Mutating a minibinder against a Lachnospiraceae DUF4325 protein

The target is a DUF4325 domain-containing protein from Lachnospiraceae, or possibly one domain of it. Its binding site combines largely hydrophobic loop residues with neighboring helices that present prolines, hydroxyl groups and charges.

Target sequence: MVNIEIRIDVPDNVSIVAGPGPGRDAYKRNKHVIDIDCMNIISFPAHVNRIIGSFFTGFFEELRKNMTPGEIKEHFAFEESMQCYESAMQAFNKYIADNE

Starting minibinder, 65 residues: MIKVKIYFFIDEEDEEDIEVLSDIFLILREEYGITQEGDGEYNLPEEVISILEFTFGDKIKIVEL

In silico complex, binder last:
Amino acid sequence: MVNIEIRIDVPDNVSIVAGPGPGRDAYKRNKHVIDIDCMNIISFPAHVNRIIGSFFTGFFEELRKNMTPGEIKEHFAFEESMQCYESAMQAFNKYIADNE
Amino acid sequence: MIKVKIYFFIDEEDEEDIEVLSDIFLILREEYGITQEGDGEYNLPEEVISILEFTFGDKIKIVEL
């Protein structure tokens, strides 16, 4: 399985990533690179300290039309070296659990 | 800290708008320990204003008092 890198753009003065709107926008910017037959590795910039699960509500909205939460979990992961890794994993796991 | 009023443009029957409202209060209370000073009035650090406007700018208006 080939890894696809998905780098999320976040303004330098925004340290908290949240909201269905920004999530949806991030998906739109990256949808042409996302490949559901691959592992898609999501990363956030070093200045981001916190991820709130509502971001994933928006980011996965379109994909959820044809994918279960379990299938999303199988094809998306996070860059382990990024500063907010633990926050992203916690928010993502909660998002998956809340939508199963 | 800047004293502000936050105006919400929320449809209470829209599930996404309800999630936006929940996010705003989660950020204020849990991330920054900020509580309402009056009806819709807050004392906010400039960084919090930036986060709210970027994240939710089409659902809120923040006005300096």

All structures and binding effects described here come from computation, and none has been measured in an experiment. Each round mutates the template, meaning the best binder so far.

At the start, the binder's first helix lies against target Ile16, Pro20, Arg50, Ile52 and Ser54. Its second helix meets the target loop running from Pro11 to Ala18.

Round 1: What does Leu26Phe do in the first helix? Result: It is predicted to impair binding. Binder Leu26 rests against target Ile52, and phenylalanine keeps that contact while also reaching target Arg50. The ring may fit this spot less well despite touching more of the target, and leucine stays.

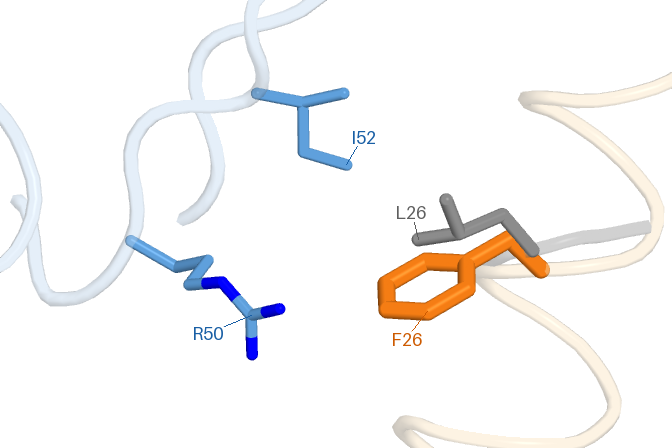
Leu26Phe beside target Arg50 and Ile52, with the old side chain gray, the new one orange and target residues blue. Here and below, any dashes link polar atoms that lie close in one sampled model; some don't hold up in repeat predictions, and the text doesn't count them.

Round 2: How do Glu16Ile and Ile51Val fare together? Result: The variant underperforms badly in silico and is dropped. In the template, binder Glu16 touches target Pro20 and forms a salt bridge with Arg24, while binder Ile51 sits against target Val14 and Ile16. The variant cannot be placed reliably, so the lost charge and the shortened hydrophobic side chain are both possible causes.

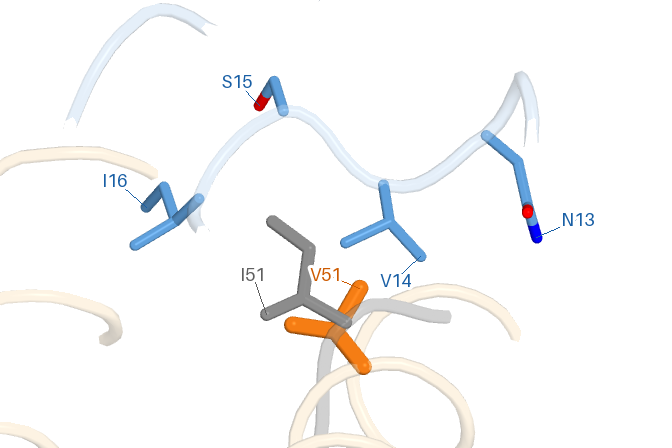
Ile51Val with target Asn13, Val14, Ser15 and Ile16.

Round 3: What follows from Asp23Trp with Phe54Ile? Result: Predicted affinity falls sharply, and the template stands. Binder Asp23 hydrogen-bonds to target Ser54, and binder Phe54 covers target Pro11 and Val14. No dependable complex emerges with the mutations. Tryptophan may crowd a polar spot, or isoleucine may fail to replace the ring's broad surface.

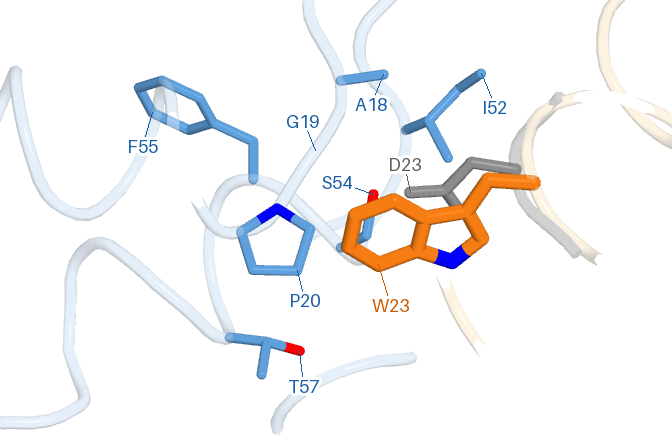
Asp23Trp laid onto the template's pose, with target residues including Gly19, Pro20, Ile52 and Ser54.

Round 4: What about Asp23Gln with Phe56Tyr? Result: This design is far less likely to bind, by the model, and is set aside. Glutamine lengthens and neutralizes the partner of target Ser54, while tyrosine adds a hydroxyl to a ring that only grazes target Ala18 and Gly19. The new contacts are uncertain. Binder Asp23 may matter, but neither round changes it alone.

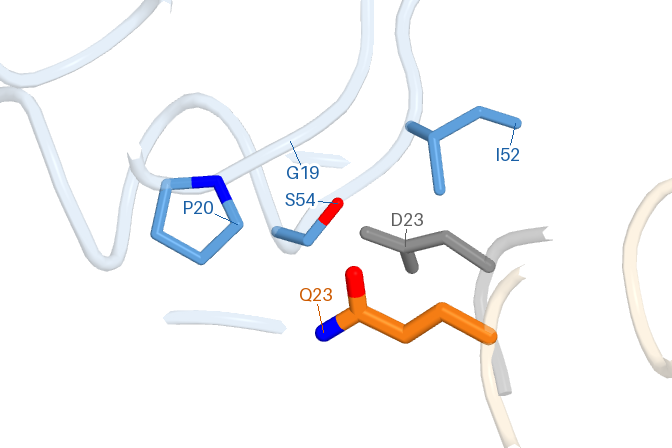
Asp23Gln with target Gly19, Pro20, Ile52 and Ser54.

Round 5: How does Leu26Phe behave alongside Glu31Asn? Result: The pair is predicted to impair binding severely and is discarded. Binder Glu31 lies against target Ile16 and forms a salt bridge with Arg50, which neutral asparagine cannot do. Because the drop exceeds that of Leu26Phe alone, losing the acid probably contributes, although the variant's placement is unresolved.

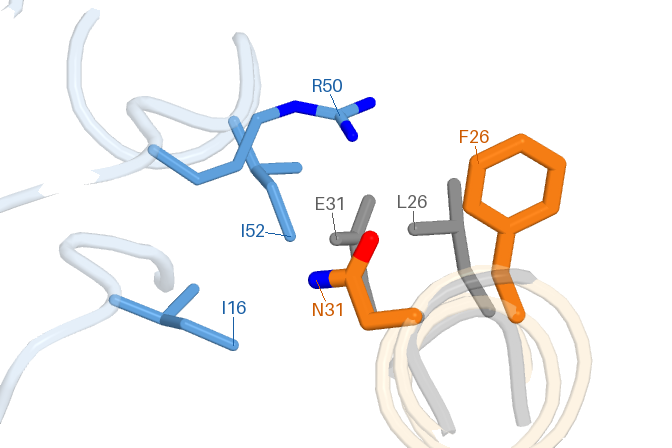
Glu31Asn and Leu26Phe laid onto the template's pose, with target Ile16, Arg50 and Ile52.

Round 6: What happens with Glu31Gly and Ser50Glu? Result: Predicted affinity falls steeply, so neither is kept. Binder Ser50 only brushes target Asn13, whereas glycine at position 31 removes the side chain pairing with target Arg50 and may loosen the helix. With no trustworthy arrangement for this double mutant, position 31 is a suspect without proof.

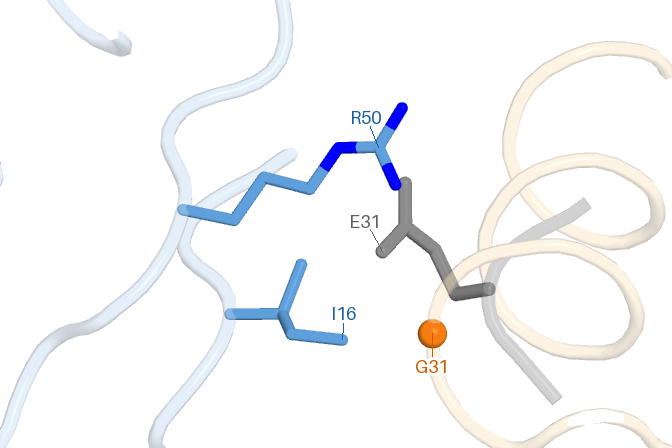
Glu31Gly with target Ile16 and Arg50.

Round 7: What does Ile51Arg do in the second helix? Result: By the model, the design becomes much less likely to bind. Isoleucine nestles against target Val14 and Ile16, while the arginine variant finds no clear place on the target. A long, charged side chain probably suits this hydrophobic patch poorly, and binder Ile51 remains.

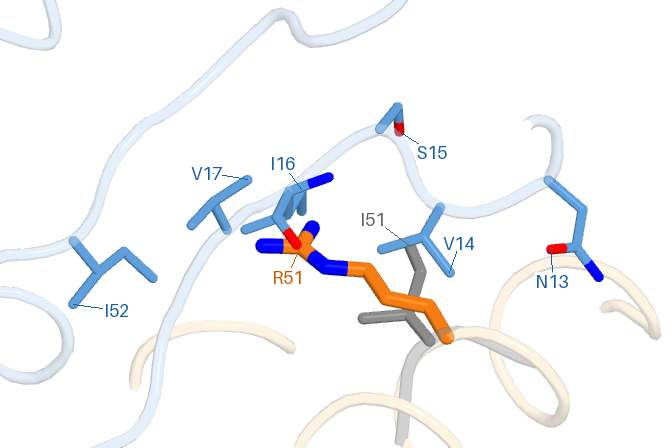
Ile51Arg laid onto the template's pose, with target Asn13 through Val17 and Ile52.

Round 8: How do Glu19Met and Leu26Glu fare together? Result: The variant outperforms the template in silico by a wide margin. Binder Met19 touches target Pro20, Ser54 and Thr57 as glutamate does, but gives up the hydrogen bond to Thr57. Binder Glu26 keeps the contact with target Ile52 and adds a salt bridge to Arg50, and binder Val20 now reaches target Pro20.

Methionine may cover its patch without the cost of burying a charge, while the new glutamate complements a positive one. Their contributions cannot be separated here, and both enter the template.

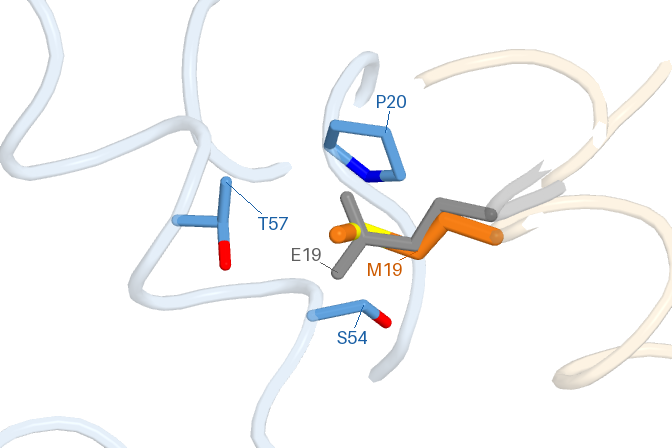
Glu19Met with target Pro20, Ser54 and Thr57.

Round 9: What is the effect of Glu47Asn in the second helix? Result: Predicted affinity falls a long way, so glutamate stays. Both side chains make only glancing contact with target Asn13, and the contacts do not explain the loss.

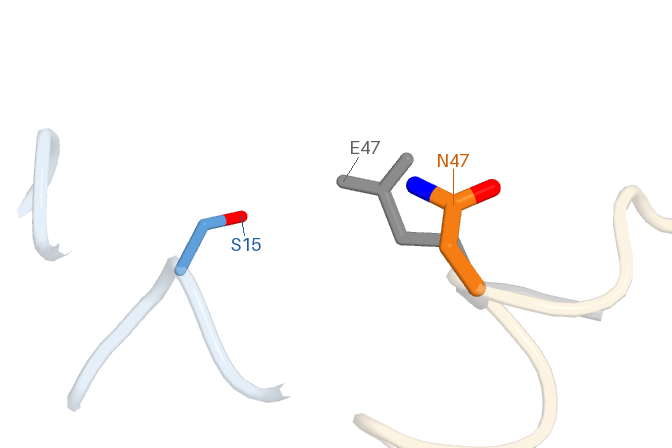
Glu47Asn with target Ser15.

Round 10: What does Thr55Asn do further along that helix? Result: It is predicted to improve binding and joins the template. Threonine rests against target Ala18 and Pro22. Asparagine retains those contacts, adds target Val17, and hydrogen-bonds to the backbone of target Ile16 and Ala18. Its amide can both donate and accept hydrogen bonds, which plausibly suits an exposed loop backbone.

Elsewhere, binder Ser50 gains a hydrogen bond to target Asn13 and binder Phe56 settles against target Ala18, while binder Val20 loses touch with target Pro20.

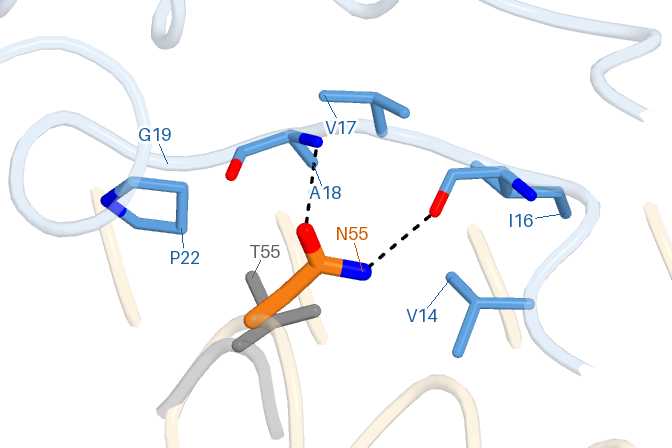
Thr55Asn with target residues including Ile16, Val17, Ala18 and Pro22.

Round 11: What comes of shortening two acids through Glu16Asp and Glu31Asp? Result: Predicted affinity is about unchanged, and the template stands. The aspartates preserve the salt bridges to target Arg24 and Arg50, respectively, and binder position 16 stays near the like charge of target Glu61. Binder Asp23 gains a hydrogen bond to the backbone of target Gly19, while binder Glu26 leaves target Ile52. Charge seems more important here than length.

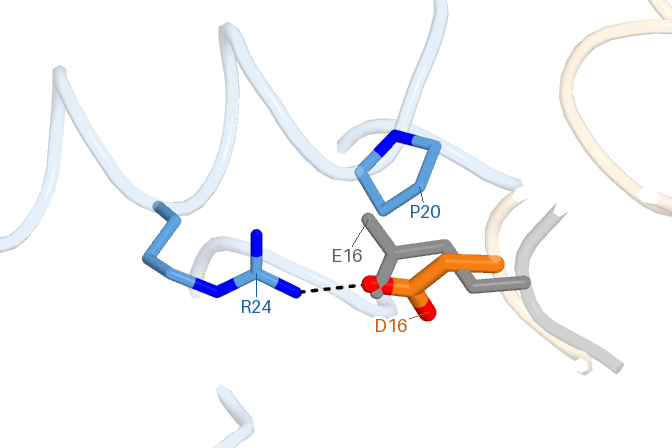
Glu16Asp with target Pro20 and Arg24.

Round 12: What does Glu31Asp do alone? Result: It roughly matches the template in silico and is not adopted. Aspartate still touches target Ile16 and pairs with Arg50, though binder Glu26 again loses target Ile52. Set beside the asparagine and glycine variants, this suggests that position 31 benefits from an acid of either length.

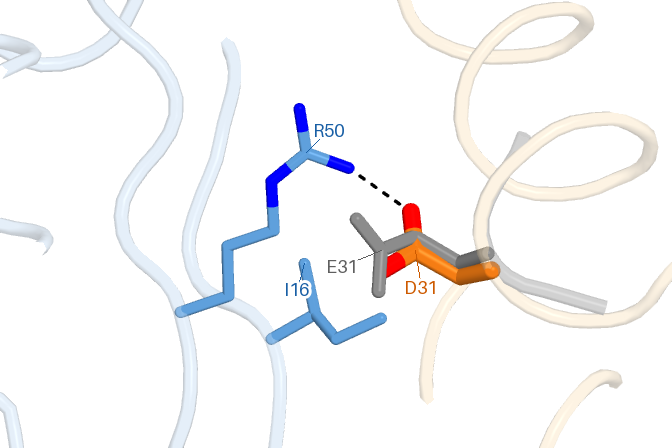
Glu31Asp with target Ile16 and Arg50.

Round 13: How about Glu30Thr with Ser50Ala? Result: The design is about as likely to bind as the template, by the model, so neither carries forward. Binder position 30 has no lasting target contact in either form. Alanine gives up serine's hydrogen bond to target Asn13 and merely skims Asn13 and Val14, suggesting that the bond is dispensable.

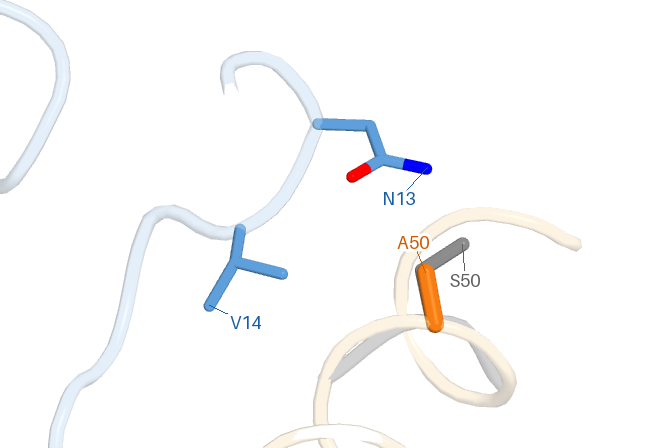
Ser50Ala with target Asn13 and Val14.

Round 14: What happens with Glu26Leu and Ile27Val? Result: Predicted affinity holds roughly steady, and the template is retained. Leucine keeps target Ile52 but loses the salt bridge to Arg50. Valine keeps target Ile16 but loses Ile52, and binder Val20 regains target Pro20. This tolerance hints that binder Met19 matters in round 8, though the other sequence differences prevent a clean test.

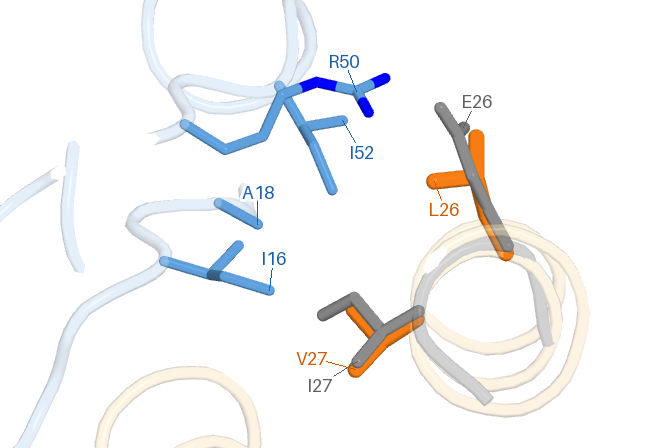
Ile27Val and Glu26Leu with target Ile16, Ala18, Arg50 and Ile52.

Round 15: What does Glu30Thr do by itself? Result: It is predicted to leave binding much the same, so glutamate stays. Neither side chain at this first-helix position engages the target consistently, which fits the outcome.

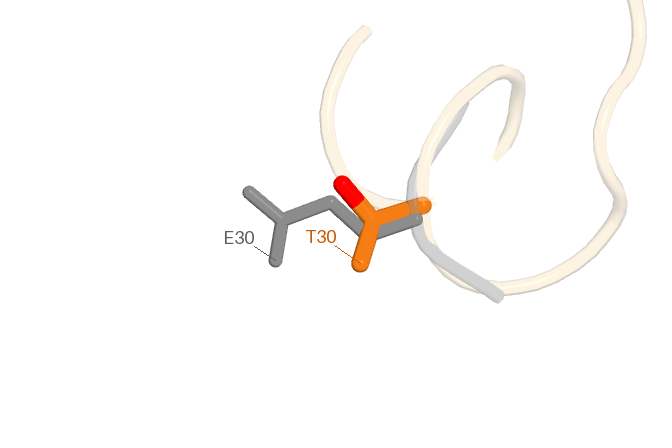
Glu30Thr, with no target residue near enough to draw.

Round 16: What is the effect of Ser50Tyr? Result: The variant performs on a par with the template in silico and does not replace it. Tyrosine leans against target Asn13 where serine forms a hydrogen bond. This position appears to accept both small and large neutral side chains.

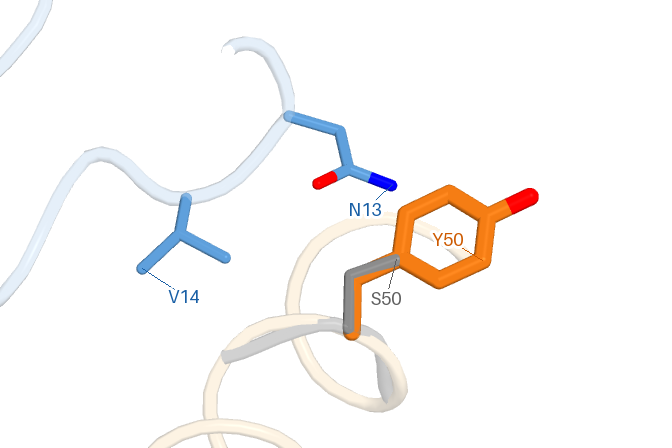
Ser50Tyr with target Asn13 and Val14.

The best design overall carries Glu19Met, Leu26Glu and Thr55Asn. It far outperforms the starting binder in silico, and its interface is predicted with confidence.

Final sequence: MIKVKIYFFIDEEDEEDIMVLSDIFEILREEYGITQEGDGEYNLPEEVISILEFNFGDKIKIVEL

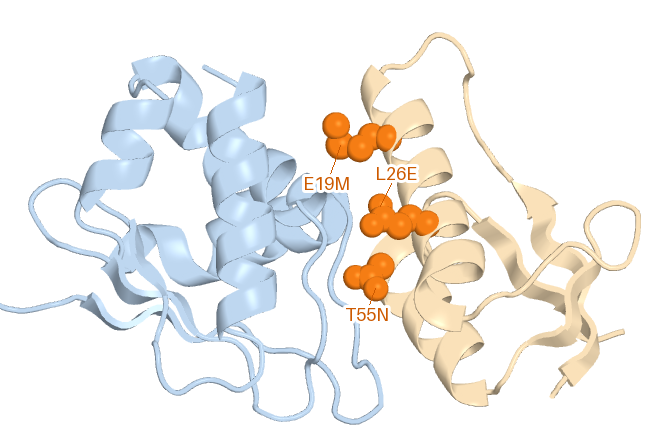
The final complex, with the target pale blue, the binder pale orange and side chains that differ from the start as orange spheres.

Along the target's loop, the predictions favor hydrophobic cover combined with backbone hydrogen bonds. Binder Ile51 and Phe54 cover target Pro11, Val14 and Ile16, while binder Asn55 bonds to the backbone and supplies the only gain traced to a single mutation.

On the binder's first helix, they favor methionine at 19 against target Pro20 and Thr57, glutamate or leucine at 26 beside target Ile52, and an aliphatic residue at 27. Acids at binder positions 16 and 31 pair with target Arg24 and Arg50, and binder Asp23 bonds to target Ser54, although the evidence that these are needed comes from paired mutations.

Binder positions 30 and 50 appear to allow some variety. The changes to avoid, by the model, are arginine at 51, phenylalanine at 26, asparagine at 47 and, less certainly, loss of the acids at 16, 23 and 31.